Researcher: The target is a GST C-terminal domain-containing protein from Coemansia erecta: MVARQVELRTQINDVYELALMHKIGSTEERKIVMEKFAGAARAIIRYHEKVLEANGGNGHYFGDRVTYMDIVVLAFFCALNGQIAADMPQALDFFSEQSAPLLNKVYTTTAREPALAEFVASFRK

The starting antibody Fv, numbered sequentially along each chain, is: VH: EVQLVESGGGLVQPGGSLRLSCAASGFTIDNSGMHWVRQAPGKGLEWVGWIFPLSGKTDYADSVKGRFTISADTSKNTAYLQMNSLRAEDTAVYYCARRQPGLGYWGQGTLVTVSS VL: DIQMTQSPSSLSASVGDRVTITCRASQDILGFVAWYQQKPGKAPKLLIYSASTLASGVPSRFSGSGSGTDFTLTISSLQPEDFATYYCQQSMITVLTFGQGTKVEIK

Where does it sit?

Modeller: On a largely helical surface, with the heavy chain reaching target Arg124 and the light chain reaching target Lys31. All structures and binding outcomes here are predictions, without experimental measurements behind them.

Researcher: Heavy-chain Gly33 has no steady contact, while heavy-chain Pro101 rests on target Asp93 and Ser96. Are isoleucine and asparagine in their respective places an upgrade?

Modeller: No, a large predicted downgrade, with no reliable pose. Either could disturb its loop's shape.

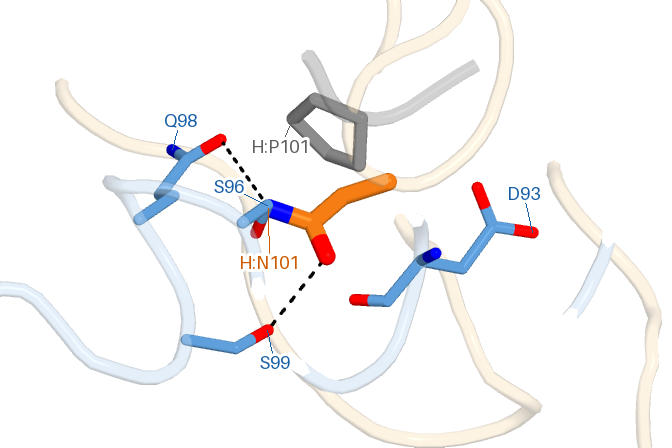
Asparagine replaces heavy-chain Pro101 near target Asp93 and Ser96, with the old side chain gray, the new orange and the target blue. Dashes in these pictures mark polar contacts in a single prediction; a bond that most other predictions lack is treated as absent in the text.

Researcher: Heavy-chain Gln100 touches target Ser96 and hydrogen-bonds to Glu97's backbone; light-chain Gly31 lacks steady contacts. Would proline and aspartate, respectively, compromise the hold?

Modeller: Unlikely; the predicted hold stays about the same. Proline meets target Leu92 and Ser96, and aspartate pairs with target Arg42, perhaps offsetting lost hydrogen bonds. The starting design remains the incumbent.

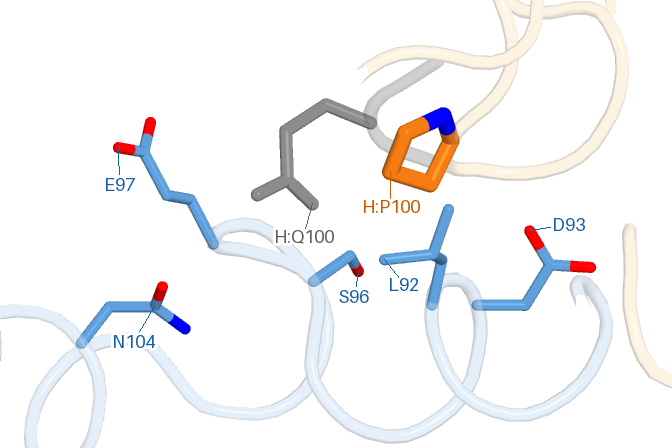
Proline replaces heavy-chain Gln100 near target Leu92, Ser96 and Glu97.

Researcher: Is aspartate in place of light-chain Gly31 harmful alongside phenylalanine in place of light-chain Leu96, which also lacks steady contacts?

Modeller: Yes, likely very harmful, and the pose is uncertain. The aspartate was tolerated earlier, casting suspicion on phenylalanine's bulk.

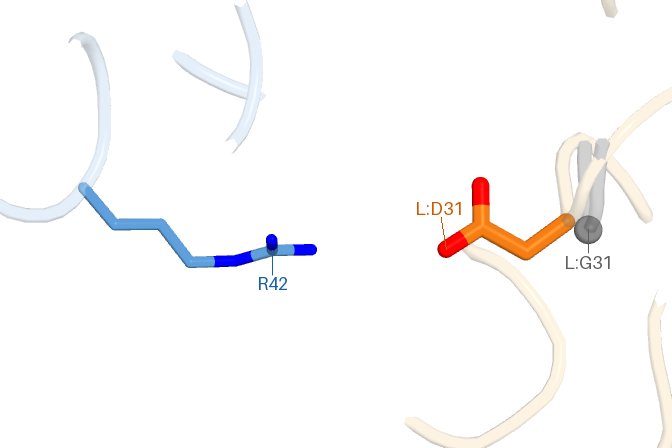
Aspartate replaces light-chain Gly31 near target Arg42, overlaid on the earlier pose.

Researcher: With tyrosine in place of heavy-chain Ser32, which grazes target Asn81, and arginine in place of heavy-chain Pro101, against target Asp93 and Ser96, would binding remain the same?

Modeller: No, predicted binding falls sharply, without a dependable pose. Proline's rigidity may matter, but both designs removing it also enlarge a CDR-H1 residue.

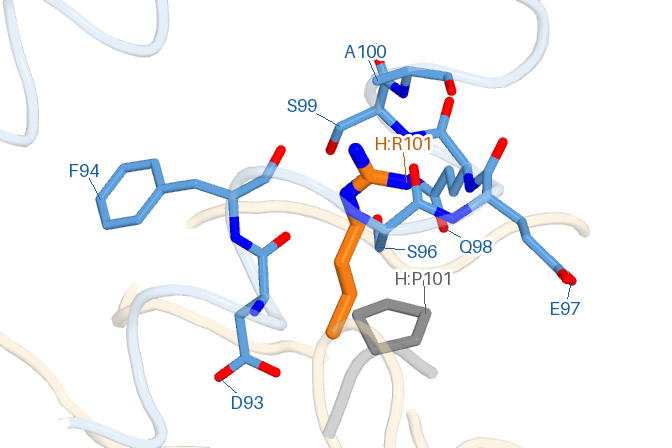
Arginine replaces heavy-chain Pro101 near target Asp93, Ser96 and Glu97, overlaid on the earlier pose.

Researcher: Light-chain Met92's backbone bonds to target Gln90, and light-chain Thr94 touches target Asp87 and Pro89. Are tyrosine and asparagine, respectively, an upgrade?

Modeller: No, more of a predicted sidegrade. Tyrosine keeps the bond, which needs no particular side chain, and adds target Met34; asparagine retains only Pro89. Gains and losses seem to cancel, and the incumbent stays.

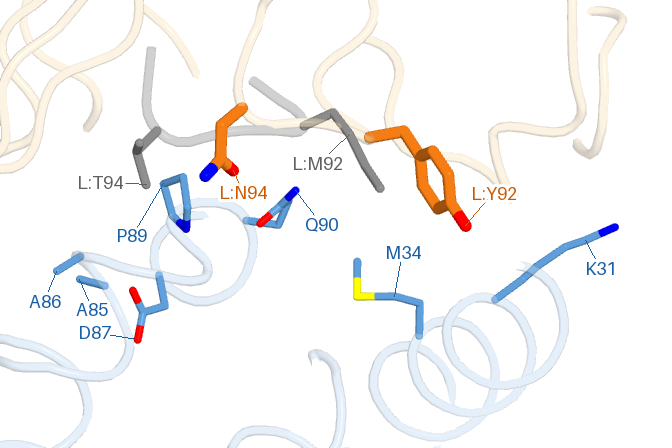
Tyrosine and asparagine replace light-chain Met92 and Thr94 near target Met34, Pro89 and Gln90.

Researcher: Heavy-chain Phe52 lies against target Ala85, Ala86 and Leu92; light-chain Ser50 has no steady partner. Would tyrosine and lysine, respectively, compromise the hold?

Modeller: Yes, severely in the prediction, which yields no trustworthy pose. A hydroxyl may suit that nonpolar patch poorly, though lysine could be responsible.

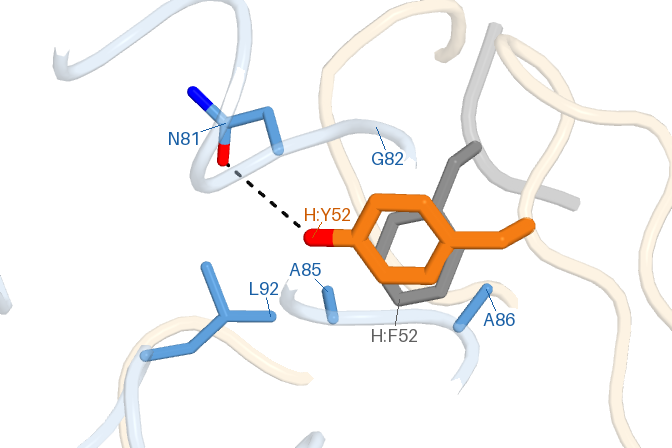
Tyrosine replaces heavy-chain Phe52 near target Ala85, Ala86 and Leu92.

Researcher: Heavy-chain Leu54 contacts target Cys78, Asn81, Phe123 and Arg124, and heavy-chain Ser55 touches target Gly82. Are valine and threonine, respectively, harmful?

Modeller: Yes, likely harmful. Threonine shifts to target Ala86, and valine retains only Arg124, apparently too short to fill the pocket.

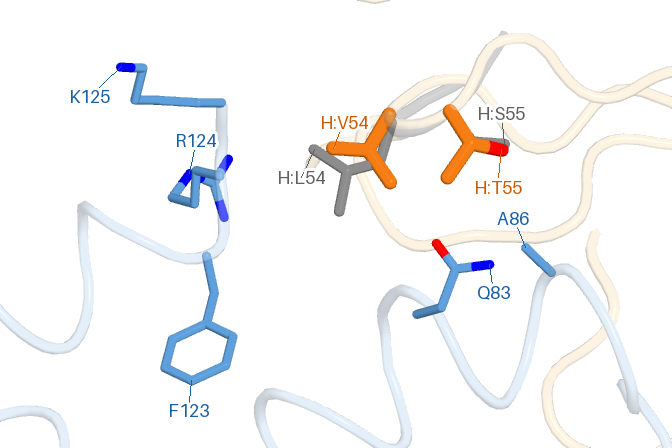
Valine and threonine replace heavy-chain Leu54 and Ser55 near target Ala86 and Arg124, with the old binder overlaid on the new pose.

Researcher: Heavy-chain Arg98 forms a salt bridge with target Glu97, and light-chain Leu30 touches target Lys31 and Met34. With lysine and isoleucine, respectively, would binding remain the same?

Modeller: No, it is predicted to drop steeply. Isoleucine trades Lys31 for target Glu35, lysine loses the bridge, and heavy-chain Asp30 and Asn31 lose target Arg124 and Tyr107. Charge alone may not replace arginine's reach.

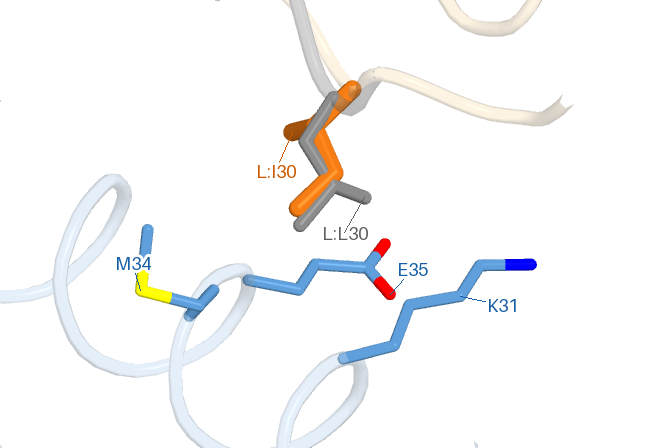
Isoleucine replaces light-chain Leu30 near target Lys31, Met34 and Glu35, with the old binder overlaid on the new pose.

Researcher: Heavy-chain Arg99 touches target Pro89 and forms a salt bridge with Asp93; light-chain Ser91 skims target Gln90 and Asp93. Are glutamine and asparagine, respectively, an upgrade?

Modeller: Yes, a predicted upgrade, and this becomes the incumbent. Both amides hydrogen-bond to Asp93, while glutamine also bonds to Pro89's backbone and meets target Leu92. Together, these well-placed neutral donors seem to outweigh the salt bridge.

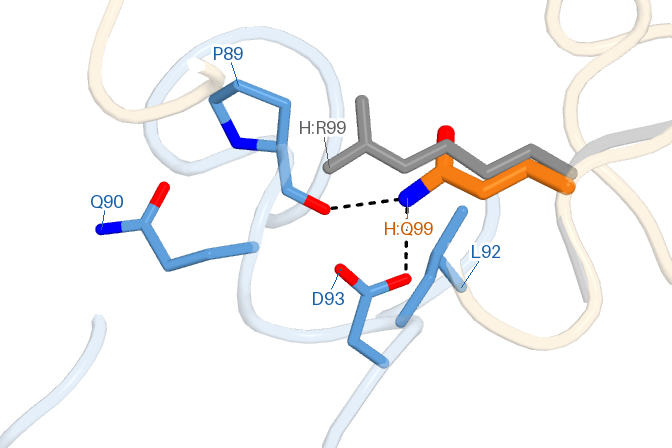
Glutamine replaces heavy-chain Arg99 near target Pro89, Leu92 and Asp93.

Researcher: Heavy-chain Gly33 now grazes target Leu92, and light-chain Ile93 grazes target Pro89. Would isoleucine and aspartate, respectively, compromise the hold?

Modeller: Yes, the modelled hold weakens greatly. Isoleucine reaches Pro89 and Leu92, and aspartate brushes target Gln90, but heavy-chain Asp30 loses its bridge to target Arg124. Both designs with this isoleucine fare badly, suggesting that it displaces its neighbours.

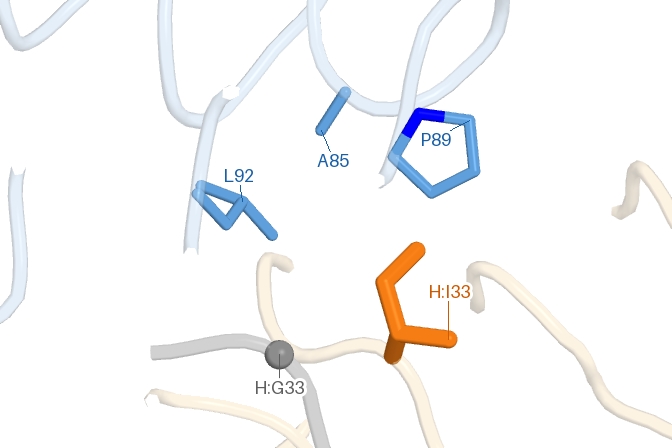
Isoleucine replaces heavy-chain Gly33 near target Ala85, Pro89 and Leu92.

Researcher: Is serine in place of heavy-chain Arg98, target Glu97's partner, harmful together with leucine in place of light-chain Ile93, beside target Pro89?

Modeller: Yes, likely very harmful; no convincing pose emerges. Serine cannot form that salt bridge, which again suggests the arginine matters, though neither replacement of it comes alone.

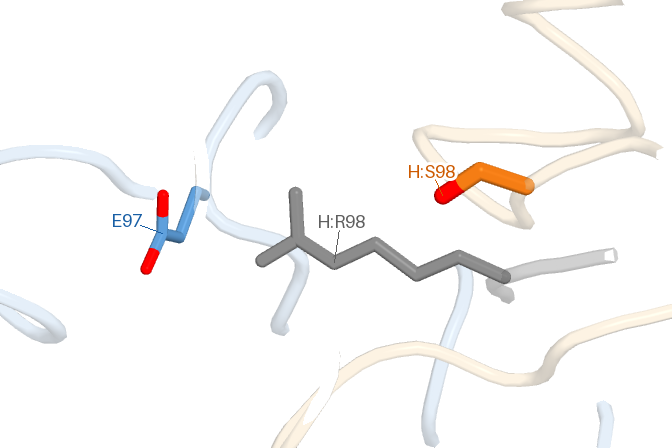
Serine replaces heavy-chain Arg98 near target Glu97.

Researcher: Heavy-chain Ser32 skims target Asn81, and light-chain Asn91 bonds to target Asp93. With threonine and serine, respectively, would binding remain the same?

Modeller: No, predicted binding decreases. Threonine still only skims Asn81, while serine loses the bond, making its shorter reach the likelier cause.

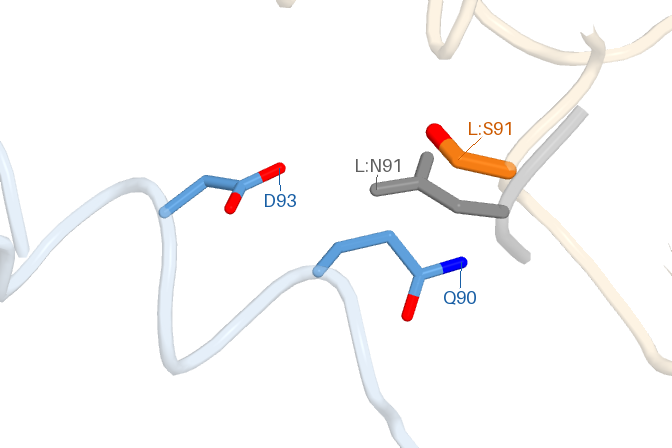
Serine replaces light-chain Asn91 near target Gln90 and Asp93.

Researcher: Heavy-chain Asn31 touches and hydrogen-bonds to target Tyr107; light-chain Asp28 pairs with target Lys31. Are arginine and glutamate, respectively, an upgrade?

Modeller: No, a major predicted downgrade, with the pose unresolved. Glutamate preserves the charge, so crowding by arginine is plausible but unproven.

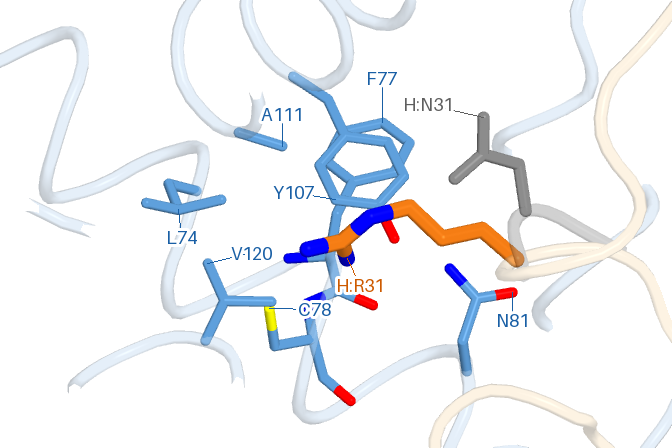
Arginine replaces heavy-chain Asn31 near target Cys78, Asn81 and Tyr107, overlaid on the earlier pose.

Researcher: Heavy-chain Phe52 covers target Ala85, Ala86 and Leu92, and heavy-chain Leu54 meets target Cys78, Phe123 and Arg124. Would leucine and tyrosine, respectively, compromise the hold?

Modeller: Unlikely; the predicted hold tightens, giving a new incumbent. Leucine keeps both alanines, and heavy-chain Trp50 picks up Leu92. Tyrosine keeps the old contacts, adds target Asn81 and Val120, and hydrogen-bonds to Val120's backbone and, through its own backbone, to Arg124. A better-filled pocket may explain the gain, though leucine could contribute.

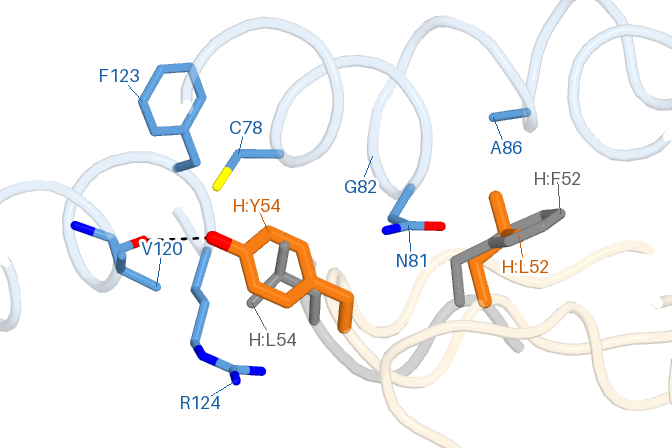
Tyrosine and leucine replace heavy-chain Leu54 and Phe52 near target Cys78, Ala86, Val120 and Arg124.

Researcher: Heavy-chain Pro53 brushes target Arg124, and light-chain Leu54's backbone bonds to target Gln98. Are arginine and isoleucine, respectively, harmful?

Modeller: Yes, likely very harmful. Isoleucine keeps its bond, but arginine finds no steady partner, and heavy-chain Tyr54 loses its bond to Arg124. Proline may be needed to shape that loop.

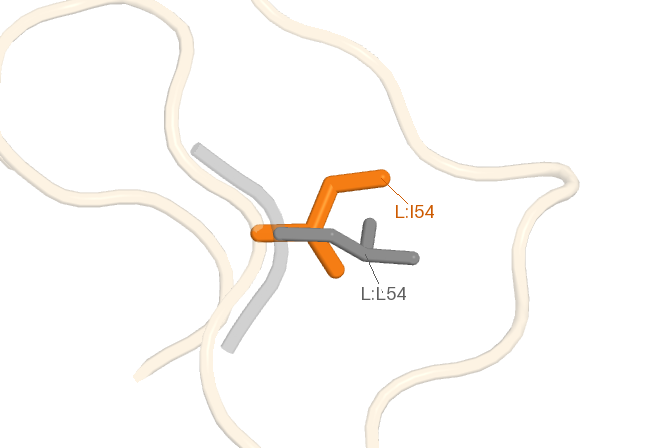
Isoleucine replaces light-chain Leu54, with no target residue close enough to draw.

Researcher: Heavy-chain Tyr54 fills the target's Cys78, Val120 and Phe123 pocket, and light-chain Met92 touches target Met34. With glutamate and asparagine, respectively, would binding remain the same?

Modeller: No, it is expected to decrease. Glutamate touches target Asn81 and bonds to Tyr107, while asparagine bonds to target Gln90. These polar contacts apparently cannot repay the lost hydrophobic packing.

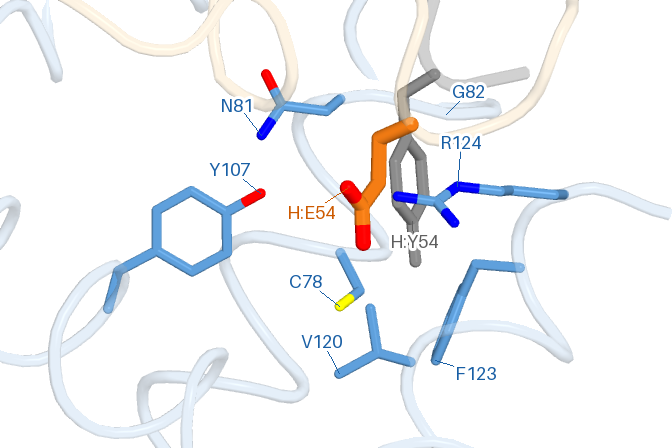
Glutamate replaces heavy-chain Tyr54 near target Asn81, Tyr107 and Phe123.

Researcher: Which design is best overall?

Modeller: The incumbent with heavy-chain Leu52, Tyr54 and Gln99 and light-chain Asn91. It is predicted to bind far better than the start, with a confidently modelled interface: VH: EVQLVESGGGLVQPGGSLRLSCAASGFTIDNSGMHWVRQAPGKGLEWVGWILPYSGKTDYADSVKGRFTISADTSKNTAYLQMNSLRAEDTAVYYCARQQPGLGYWGQGTLVTVSS VL: DIQMTQSPSSLSASVGDRVTITCRASQDILGFVAWYQQKPGKAPKLLIYSASTLASGVPSRFSGSGSGTDFTLTISSLQPEDFATYYCQQNMITVLTFGQGTKVEIK

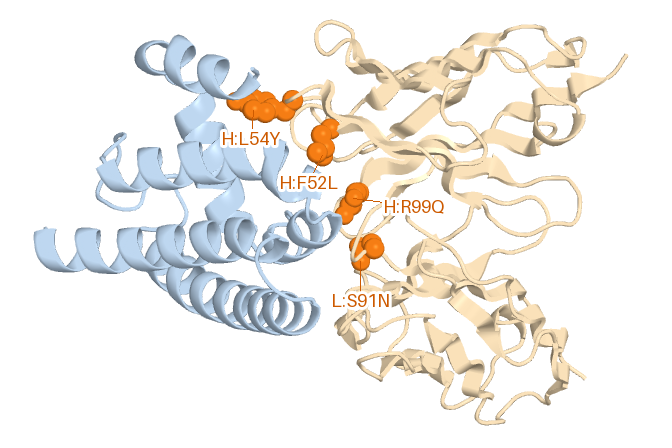
The final complex shows the target in pale blue, the binder in pale orange and the changed side chains as orange spheres.

Researcher: What does this target want from a binder?

Modeller: The predictions favor a large aromatic with a hydroxyl at heavy-chain 54, filling the pocket at target Cys78, Val120 and Phe123, and nonpolar heavy-chain residues 50 and 52 over target Ala85, Ala86 and Leu92. They favor amides at heavy-chain 99 and light-chain 91 for target Asp93, and keeping heavy-chain Arg98, Asp30 and Asn31 for target Glu97, Arg124 and Tyr107.

They disfavor short or acidic side chains at heavy-chain 54, bulk at heavy-chain 33, and replacing heavy-chain Pro53 or Pro101. Since substitutions come in pairs, each single-position preference remains an inference.